# Stepwise changes to a minibinder against purine nucleoside phosphoramidase

The target is purine nucleoside phosphoramidase from Chlamydiota.

Target sequence: MVTIFEKIINKEVSATILYEDDLVIAIKDKFPKAPVHLLIISKKVIESFQEIEKNDLSIVGKMIEVSQKLAKEFKIEKAYRLLTNVGEDAGQSIFHLHFHLLGGRVMSEDVID

Starting binder sequence: SEEAERLRREIAILSREYRRVRREEIYLKRKERREGISPAERRRKDALSRLSKKLMSEITILMYLLAQ

Predicted structure:
Amino acid sequence: MVTIFEKIINKEVSATILYEDDLVIAIKDKFPKAPVHLLIISKKVIESFQEIEKNDLSIVGKMIEVSQKLAKEFKIEKAYRLLTNVGEDAGQSIFHLHFHLLGGRVMSEDVID
Amino acid sequence: SEEAERLRREIAILSREYRRVRREEIYLKRKERREGISPAERRRKDALSRLSKKLMSEITILMYLLAQ
């Protein structure tokens, strides 16, 4: 199953690319849920956070670094939510590992919306 | 445009199918927790899970195309 993220990585579908290296691509979410809504995506196809293996940890480390970098660039470093969903029952709709970086508004402390 | 209308119709068809598939998948998941399921039901549940993910992937791709 090929997802939209693979098509974006392969440049078959356009996206606003904010960062790209050998391990990670970061884009603006096409359907944002906050004034700042970024996606930090592993270039290796990993189905979800639960499927990360020991050999993948350097990729996850890079995803963390890029998340912090972009939070600064978008001036949300003092107030953002970083999340990833695992499984359809937790709201995962694209089965390719990615973090949502959300900010630019006041958010409640409710973990589950 | 005609292409946008085609995409909207296809998204609608796939979304209805997605909701149908998810309802049956959720039913089998709840039955599994409550009383367990047969091997045939487990195979069905796993097939529905694969199908729902495929449908959502197709819907997402079409939504990106429509937004272009």

All structures, and all judgments of whether a change helps, harms or preserves binding, are computed rather than measured.

## 1. Position 61

The first step puts leucine in place of the binder's Ile61, which sits on helix 2 against the target's Ile4 and Lys7. The variant underperforms the starting design in silico by a wide margin and yields no reliable bound structure. Since the two side chains are isomers, the site probably depends on shape as well as hydrophobicity.

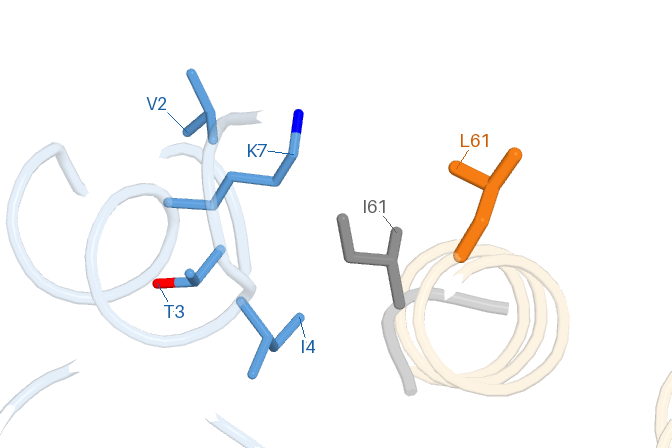
Leucine in place of Ile61 near target Ile4 and Lys7, with the old side chain gray, the new one orange and target residues blue. Dashes in these pictures mark polar contacts in a single prediction; a bond that most other predictions lack is treated as absent in the text.

## 2. Position 52

Threonine is tried in place of Ser52, a helix 2 residue hydrogen-bonded to the target's Glu88. The change is computed to be neutral, so the starting design remains the current lead. Threonine's hydroxyl makes the same bond.

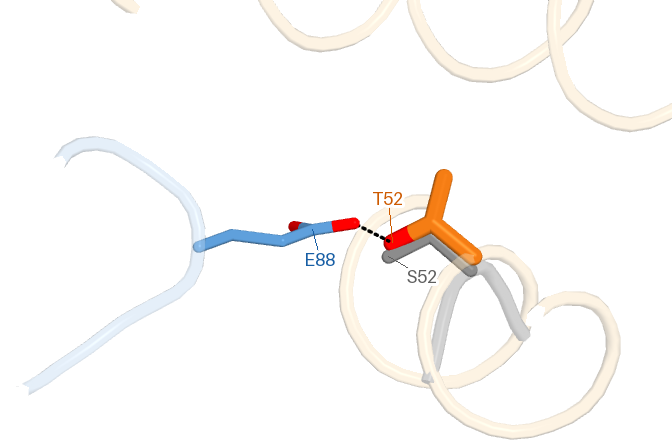
Threonine in place of Ser52, beside target Glu88.

## 3. Positions 22 and 64

This step combines tyrosine in place of Arg22 with aspartate in place of Tyr64. On helix 1, Arg22 forms salt bridges with the target's Glu88 and Asp89; on helix 2, Tyr64 rests against its Ile4, Ile8, Lys30 and Phe31. The pair is computed to be strongly unfavorable, and no dependable complex emerges. Losing the salt bridges or bringing a carboxylate to a largely nonpolar patch could each be responsible.

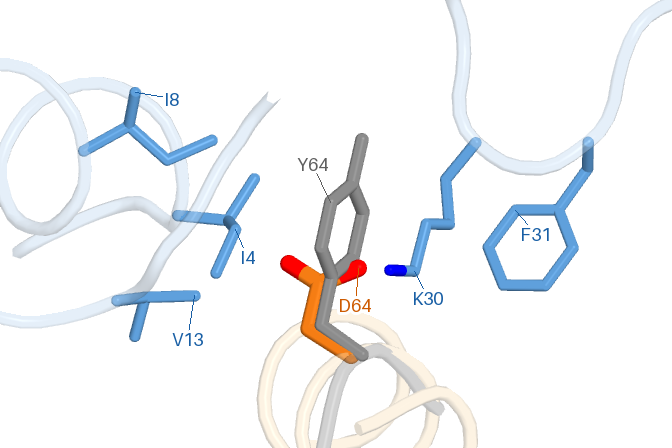
Aspartate in place of Tyr64, overlaid on the earlier pose near target Ile4, Ile8, Lys30 and Phe31.

## 4. Position 52

Alanine in place of Ser52 removes the hydroxyl that bonds to the target's Glu88. The variant matches the current lead in silico and is not adopted. Alanine only grazes Glu88, suggesting that this hydrogen bond is dispensable.

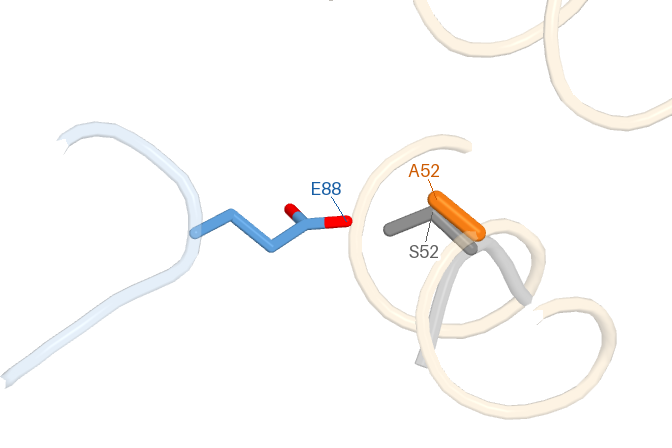
Alanine in place of Ser52, beside target Glu88.

## 5. Position 53

Asparagine goes in place of Lys53, which reaches from helix 2 to pair with the target's Glu47 and lie against its Met1 and Phe95. This design underperforms severely in silico, with no trustworthy binding mode. Short, neutral asparagine probably replaces neither lysine's charge nor its long hydrocarbon stem.

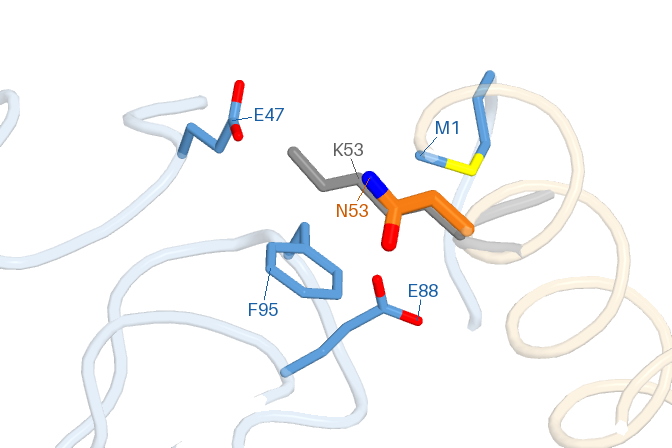
Asparagine in place of Lys53, overlaid on the earlier pose near target Met1, Glu47 and Phe95.

## 6. Position 54

Glutamine is introduced in place of Lys54, a helix 2 residue that just brushes the target's Met1. The computed effect is negligible, and the current lead stands. Glutamine's contact is equally faint, consistent with a peripheral position.

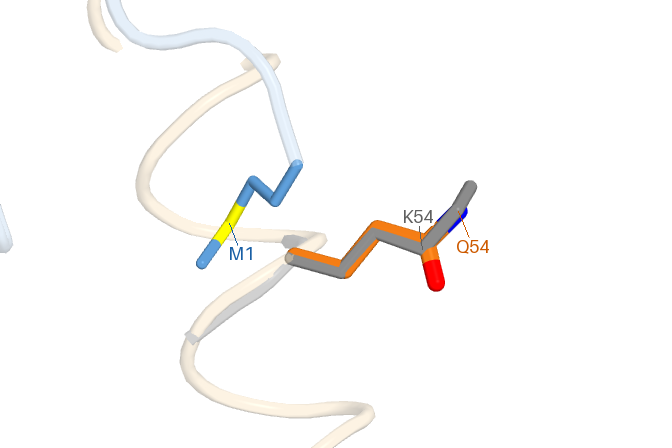
Glutamine in place of Lys54, beside target Met1.

## 7. Positions 25 and 68

The binder receives methionine in place of Glu25 and tyrosine in place of Gln68. Glu25, on helix 1, lies near the target's like-charged Glu88, while the terminal Gln68 hydrogen-bonds to its Ser14. Together the changes are computed to be unfavorable. The bound arrangement is uncertain, so contacts cannot explain why any relief of charge repulsion fails to pay off.

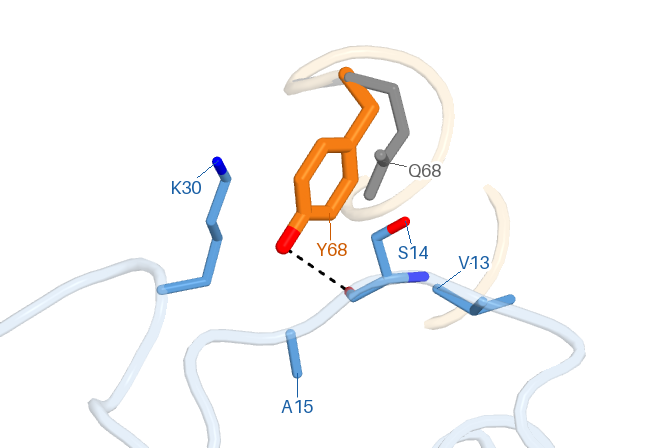
Tyrosine in place of Gln68, near target Val13, Ser14 and Lys30.

## 8. Positions 18 and 56

This step uses arginine in place of Tyr18 and leucine in place of Met56. From helix 1, Tyr18 hydrogen-bonds to the target's Glu88; from helix 2, Met56 touches its Ser93. The variant outperforms the starting design in silico and becomes the current lead.

Arg18 forms a salt bridge with Glu88, and Leu56 keeps the Ser93 contact while adding the target's Phe95. A positive charge suits the acidic loop and leucine suits an aromatic neighbor, so either or both may contribute.

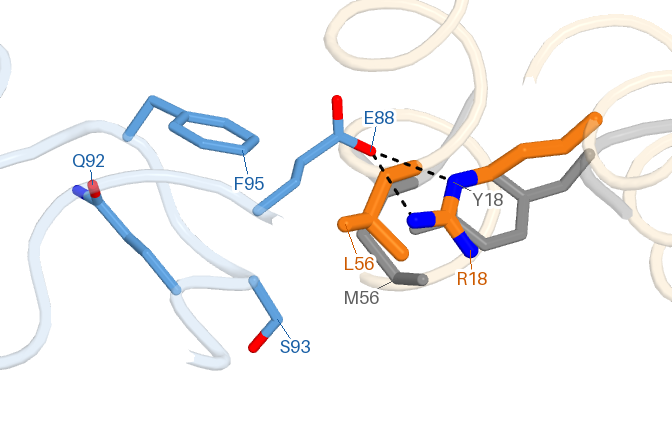
Arginine in place of Tyr18 and leucine in place of Met56, near target Glu88, Ser93 and Phe95.

## 9. Position 60

Leucine is tested in place of Thr60, which in the current lead extends from helix 2 to the target's Ile94. The change is computed to be unfavorable and is dropped. Leu60 touches both Ile94 and Ser93, but the binder's Lys53 loses its contact with target Glu88, and Leu56 loses target Phe95. The larger side chain may nudge the helix out of its seat.

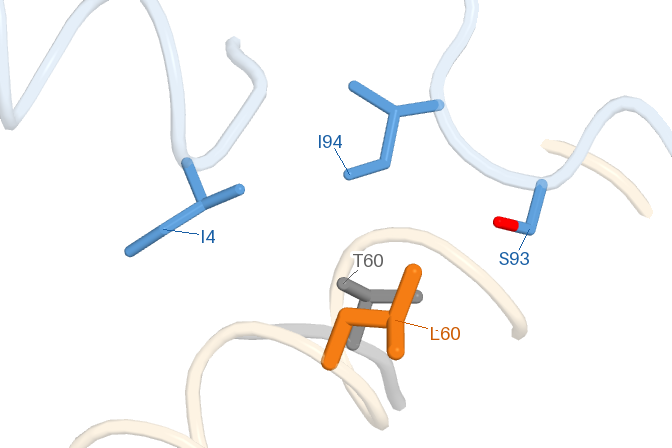
Leucine in place of Thr60, near target Ile4, Ser93 and Ile94.

## 10. Positions 57 and 64

Threonine in place of Ser57 accompanies leucine in place of Tyr64. Ser57, on helix 2, touches the target's Met1 and hydrogen-bonds to its Val2 backbone; Tyr64 now covers its Ile4, Lys30 and Phe31. In silico, the variant underperforms the current lead heavily, and its placement is unreliable. Threonine's branch may crowd the target backbone, or leucine may be a poor substitute for a broad ring.

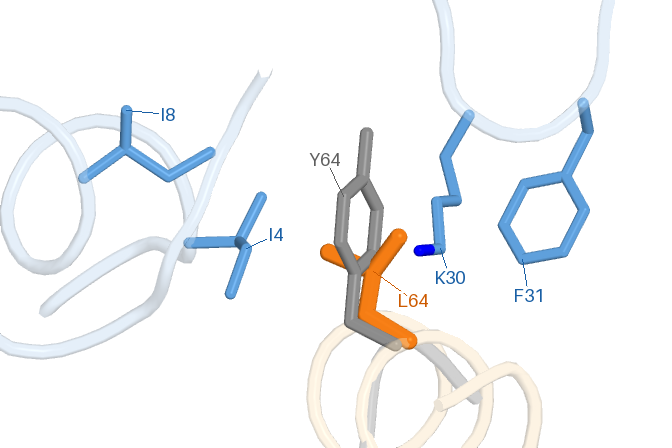
Leucine in place of Tyr64, overlaid on the earlier pose near target Ile4, Lys30 and Phe31.

## 11. Position 57

Asparagine in place of Ser57 alters the side chain that meets the target's Met1 and Val2 backbone. The change is computed to be favorable and is carried forward. Asn57 preserves both interactions and also contacts the target's Thr3. Its longer polar side chain appears to cover more of the target's N-terminus without sacrificing the hydrogen bond.

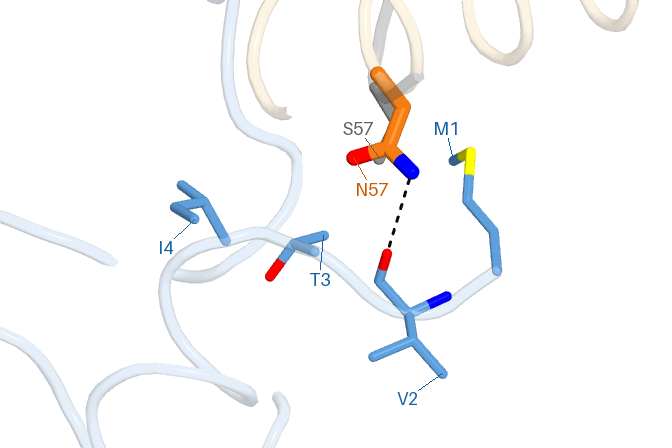
Asparagine in place of Ser57, near target Met1, Val2 and Thr3.

## 12. Positions 22 and 56

The changes are serine in place of Arg22, the partner of target Glu88 and Asp89, and tryptophan in place of Leu56, which lies against target Ser93 and Phe95. The combination is computed to be highly unfavorable, with no well-defined complex. Serine cannot form salt bridges and tryptophan may be too bulky, but their effects cannot be separated.

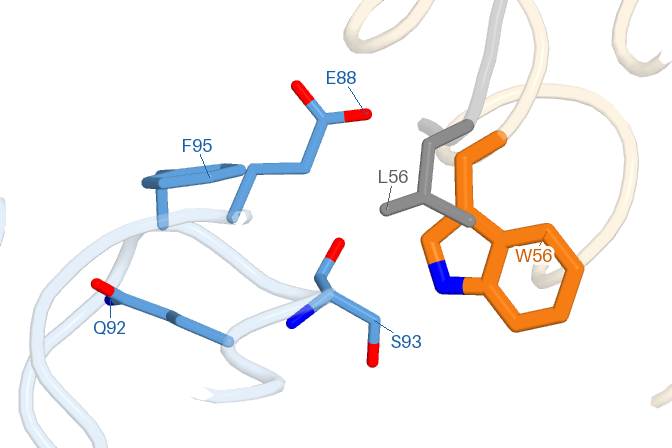
Tryptophan in place of Leu56, near target Glu88, Ser93 and Phe95.

## 13. Positions 25 and 64

Threonine goes in place of Glu25, close to the target's Glu88, and methionine in place of Tyr64, which contacts its Ile4, Lys30 and Phe31. The design underperforms in silico and is set aside. Thr25 has no persistent target contact, while Met64 retains Ile4 and Lys30 but misses Phe31. Lost ring-to-ring packing is a plausible cause, though position 25 may share the cost.

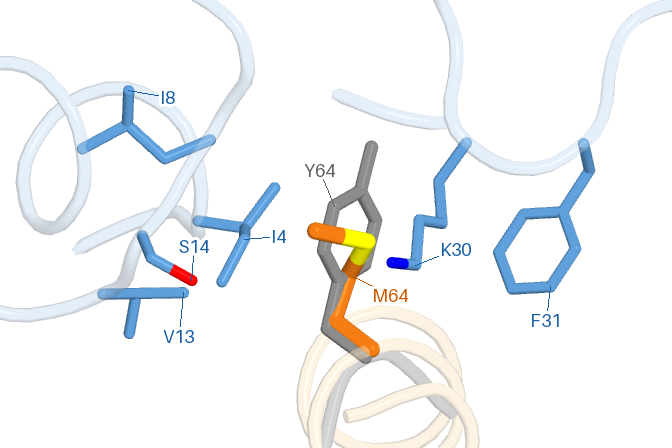
Methionine in place of Tyr64, near target Ile4, Lys30 and Phe31.

## 14. Positions 18 and 57

This step restores tyrosine in place of Arg18 and puts proline in place of Asn57. Arg18 pairs with the target's Glu88, and Asn57 engages its Met1, Val2 and Thr3. The computed result is very unfavorable, and no credible pose is found. Tyrosine gives up a salt bridge but was tolerated in the starting design, which casts more suspicion on proline, a helix breaker with no hydrogen-bond donor.

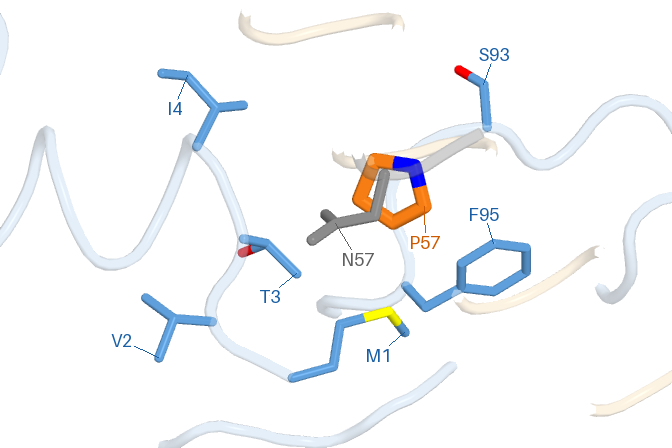
Proline in place of Asn57, overlaid on the earlier pose near target Met1, Val2 and Thr3.

## 15. Positions 25 and 53

Glycine in place of Glu25, near the target's Glu88, is paired with tyrosine in place of Lys53, which now bridges to its Glu47 and lies along Glu88 and Phe95. The current lead outperforms this variant in silico. Tyr53 keeps the packing but loses the salt bridge, and Gly25 makes no lasting contact. The missing charge may matter, as may glycine's tendency to loosen helices.

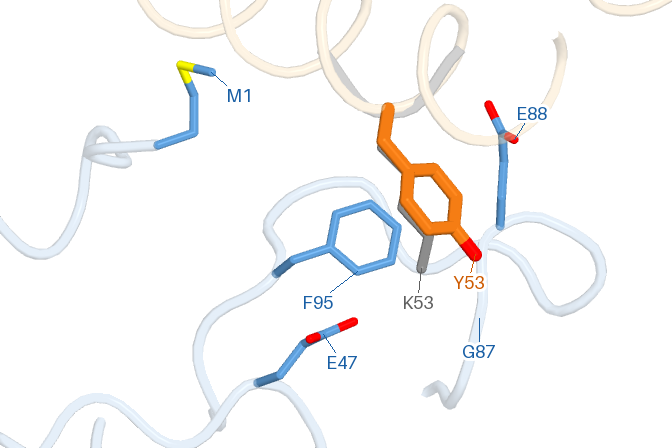
Tyrosine in place of Lys53, near target Glu47, Glu88 and Phe95.

## 16. Position 68

Methionine is tried in place of Gln68, which in the current lead only skims the target's Val13 and Ser14. The variant performs comparably in silico and is not retained. Met68 touches the same residues just as lightly, so the binder's tip seems to contribute little.

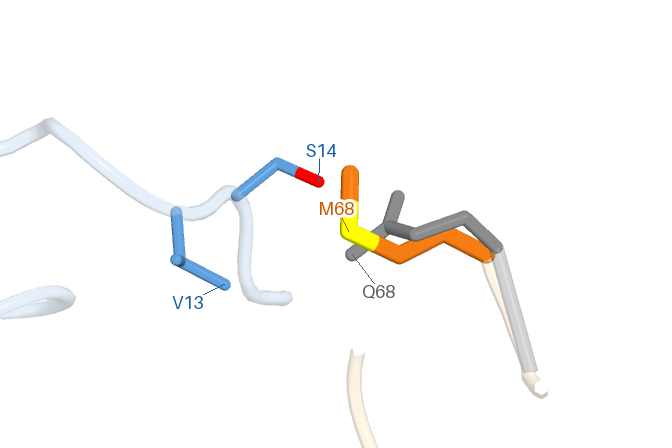
Methionine in place of Gln68, near target Val13 and Ser14.

## 17. Positions 29 and 64

The binder takes isoleucine in place of Lys29 and lysine in place of Tyr64. Lys29, on helix 1, forms a salt bridge with the target's Asp89, and Tyr64 sits against its Ile4, Lys30 and Phe31. The variant underperforms drastically in silico and cannot be placed with confidence. Likely liabilities are the lost ion pair and a positive charge on a nonpolar patch beside target Lys30.

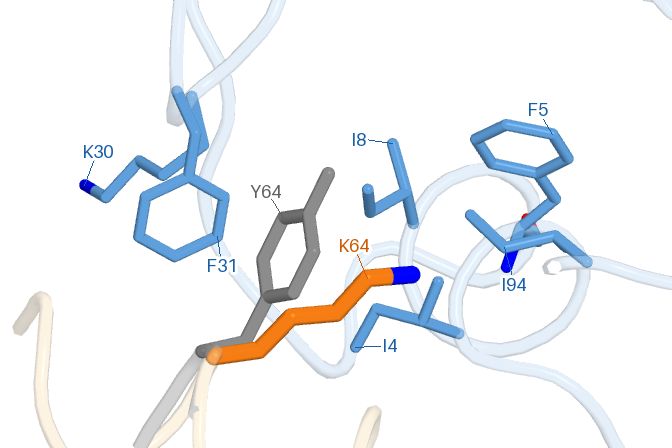
Lysine in place of Tyr64, overlaid on the earlier pose near target Ile4, Lys30 and Phe31.

## 18. Positions 54 and 60

Glutamate in place of Lys54, which grazes the target's Met1, comes with valine in place of Thr60, which contacts its Ile94. The pair is computed to be favorable, and this design becomes the current lead.

Glu54 remains marginal, whereas Val60 touches the target's Ile4 as well as Ile94. Valine swaps threonine's hydroxyl for a methyl, which probably suits these isoleucines without the bulk of leucine. Neither change is tested alone, so the charge reversal may also help.

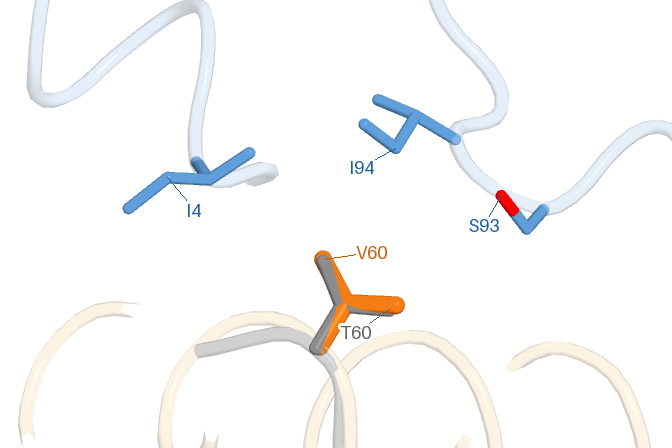
Valine in place of Thr60, near target Ile4, Ser93 and Ile94.

## 19. Position 22

Asparagine is introduced in place of Arg22, which lies against the target's Glu88 and forms salt bridges with it and Asp89. The variant underperforms in silico and is discarded. Asn22 has no stable target contact, the binder's Glu25 and Lys53 part from Glu88, and its Leu56 loses target Phe95. Arginine's reach and charge thus appear to hold neighboring contacts in position.

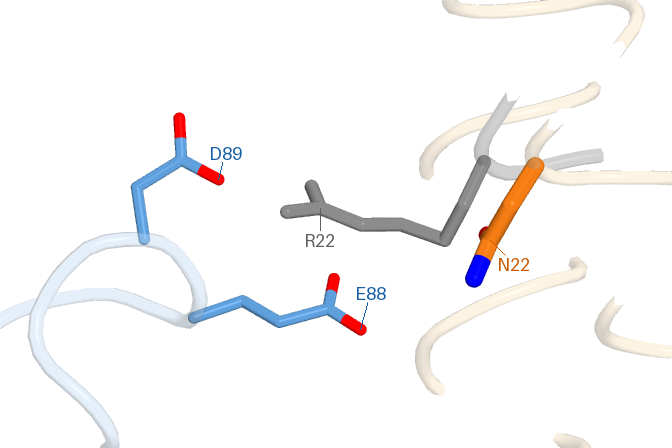
Asparagine in place of Arg22, near target Glu88 and Asp89.

## What the predictions favor

The best design comes from step 18 and carries Arg18, Glu54, Leu56, Asn57 and Val60. It outperforms the starting design in silico by a large margin, with a confidently predicted interface.

Final binder sequence: SEEAERLRREIAILSRERRRVRREEIYLKRKERREGISPAERRRKDALSRLSKELLNEIVILMYLLAQ

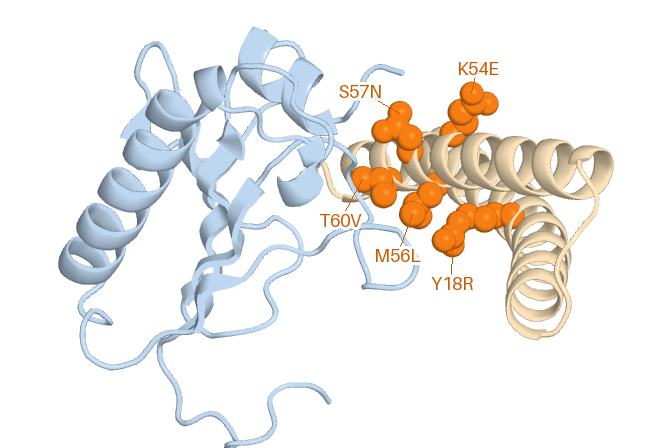
The final complex, with the target pale blue, the binder pale orange and side chains that differ from the start as orange spheres.

Against the target's acidic residues, the predictions favor long, positive side chains: binder Arg18, Arg22 and Lys29 facing Glu88 and Asp89, and Lys53 facing Glu47. Single changes support this at positions 22 and 53, while evidence for 18 and 29 comes from paired changes.

Along helix 2, they favor closely fitted nonpolar side chains: binder Leu56 at target Phe95, Val60 against Ile4 and Ile94, and Ile61 against Ile4 and Lys7. Tyr64, together with Met63 and Ala67, covers the target's Phe31 patch. Every variant lacking that tyrosine underperforms, though each carries a second change. At binder position 57, asparagine is preferred to serine for engaging the target's N-terminus.

Binder positions 52, 54 and 68 look more permissive. The predictions argue against short, neutral residues at 22 or 53 and leucine at 60 or 61 and, less directly, against tryptophan at 56, proline at 57 or a charge at 64. No variant replacing Glu25 shows a computed gain, despite its like-charged neighbor on the target.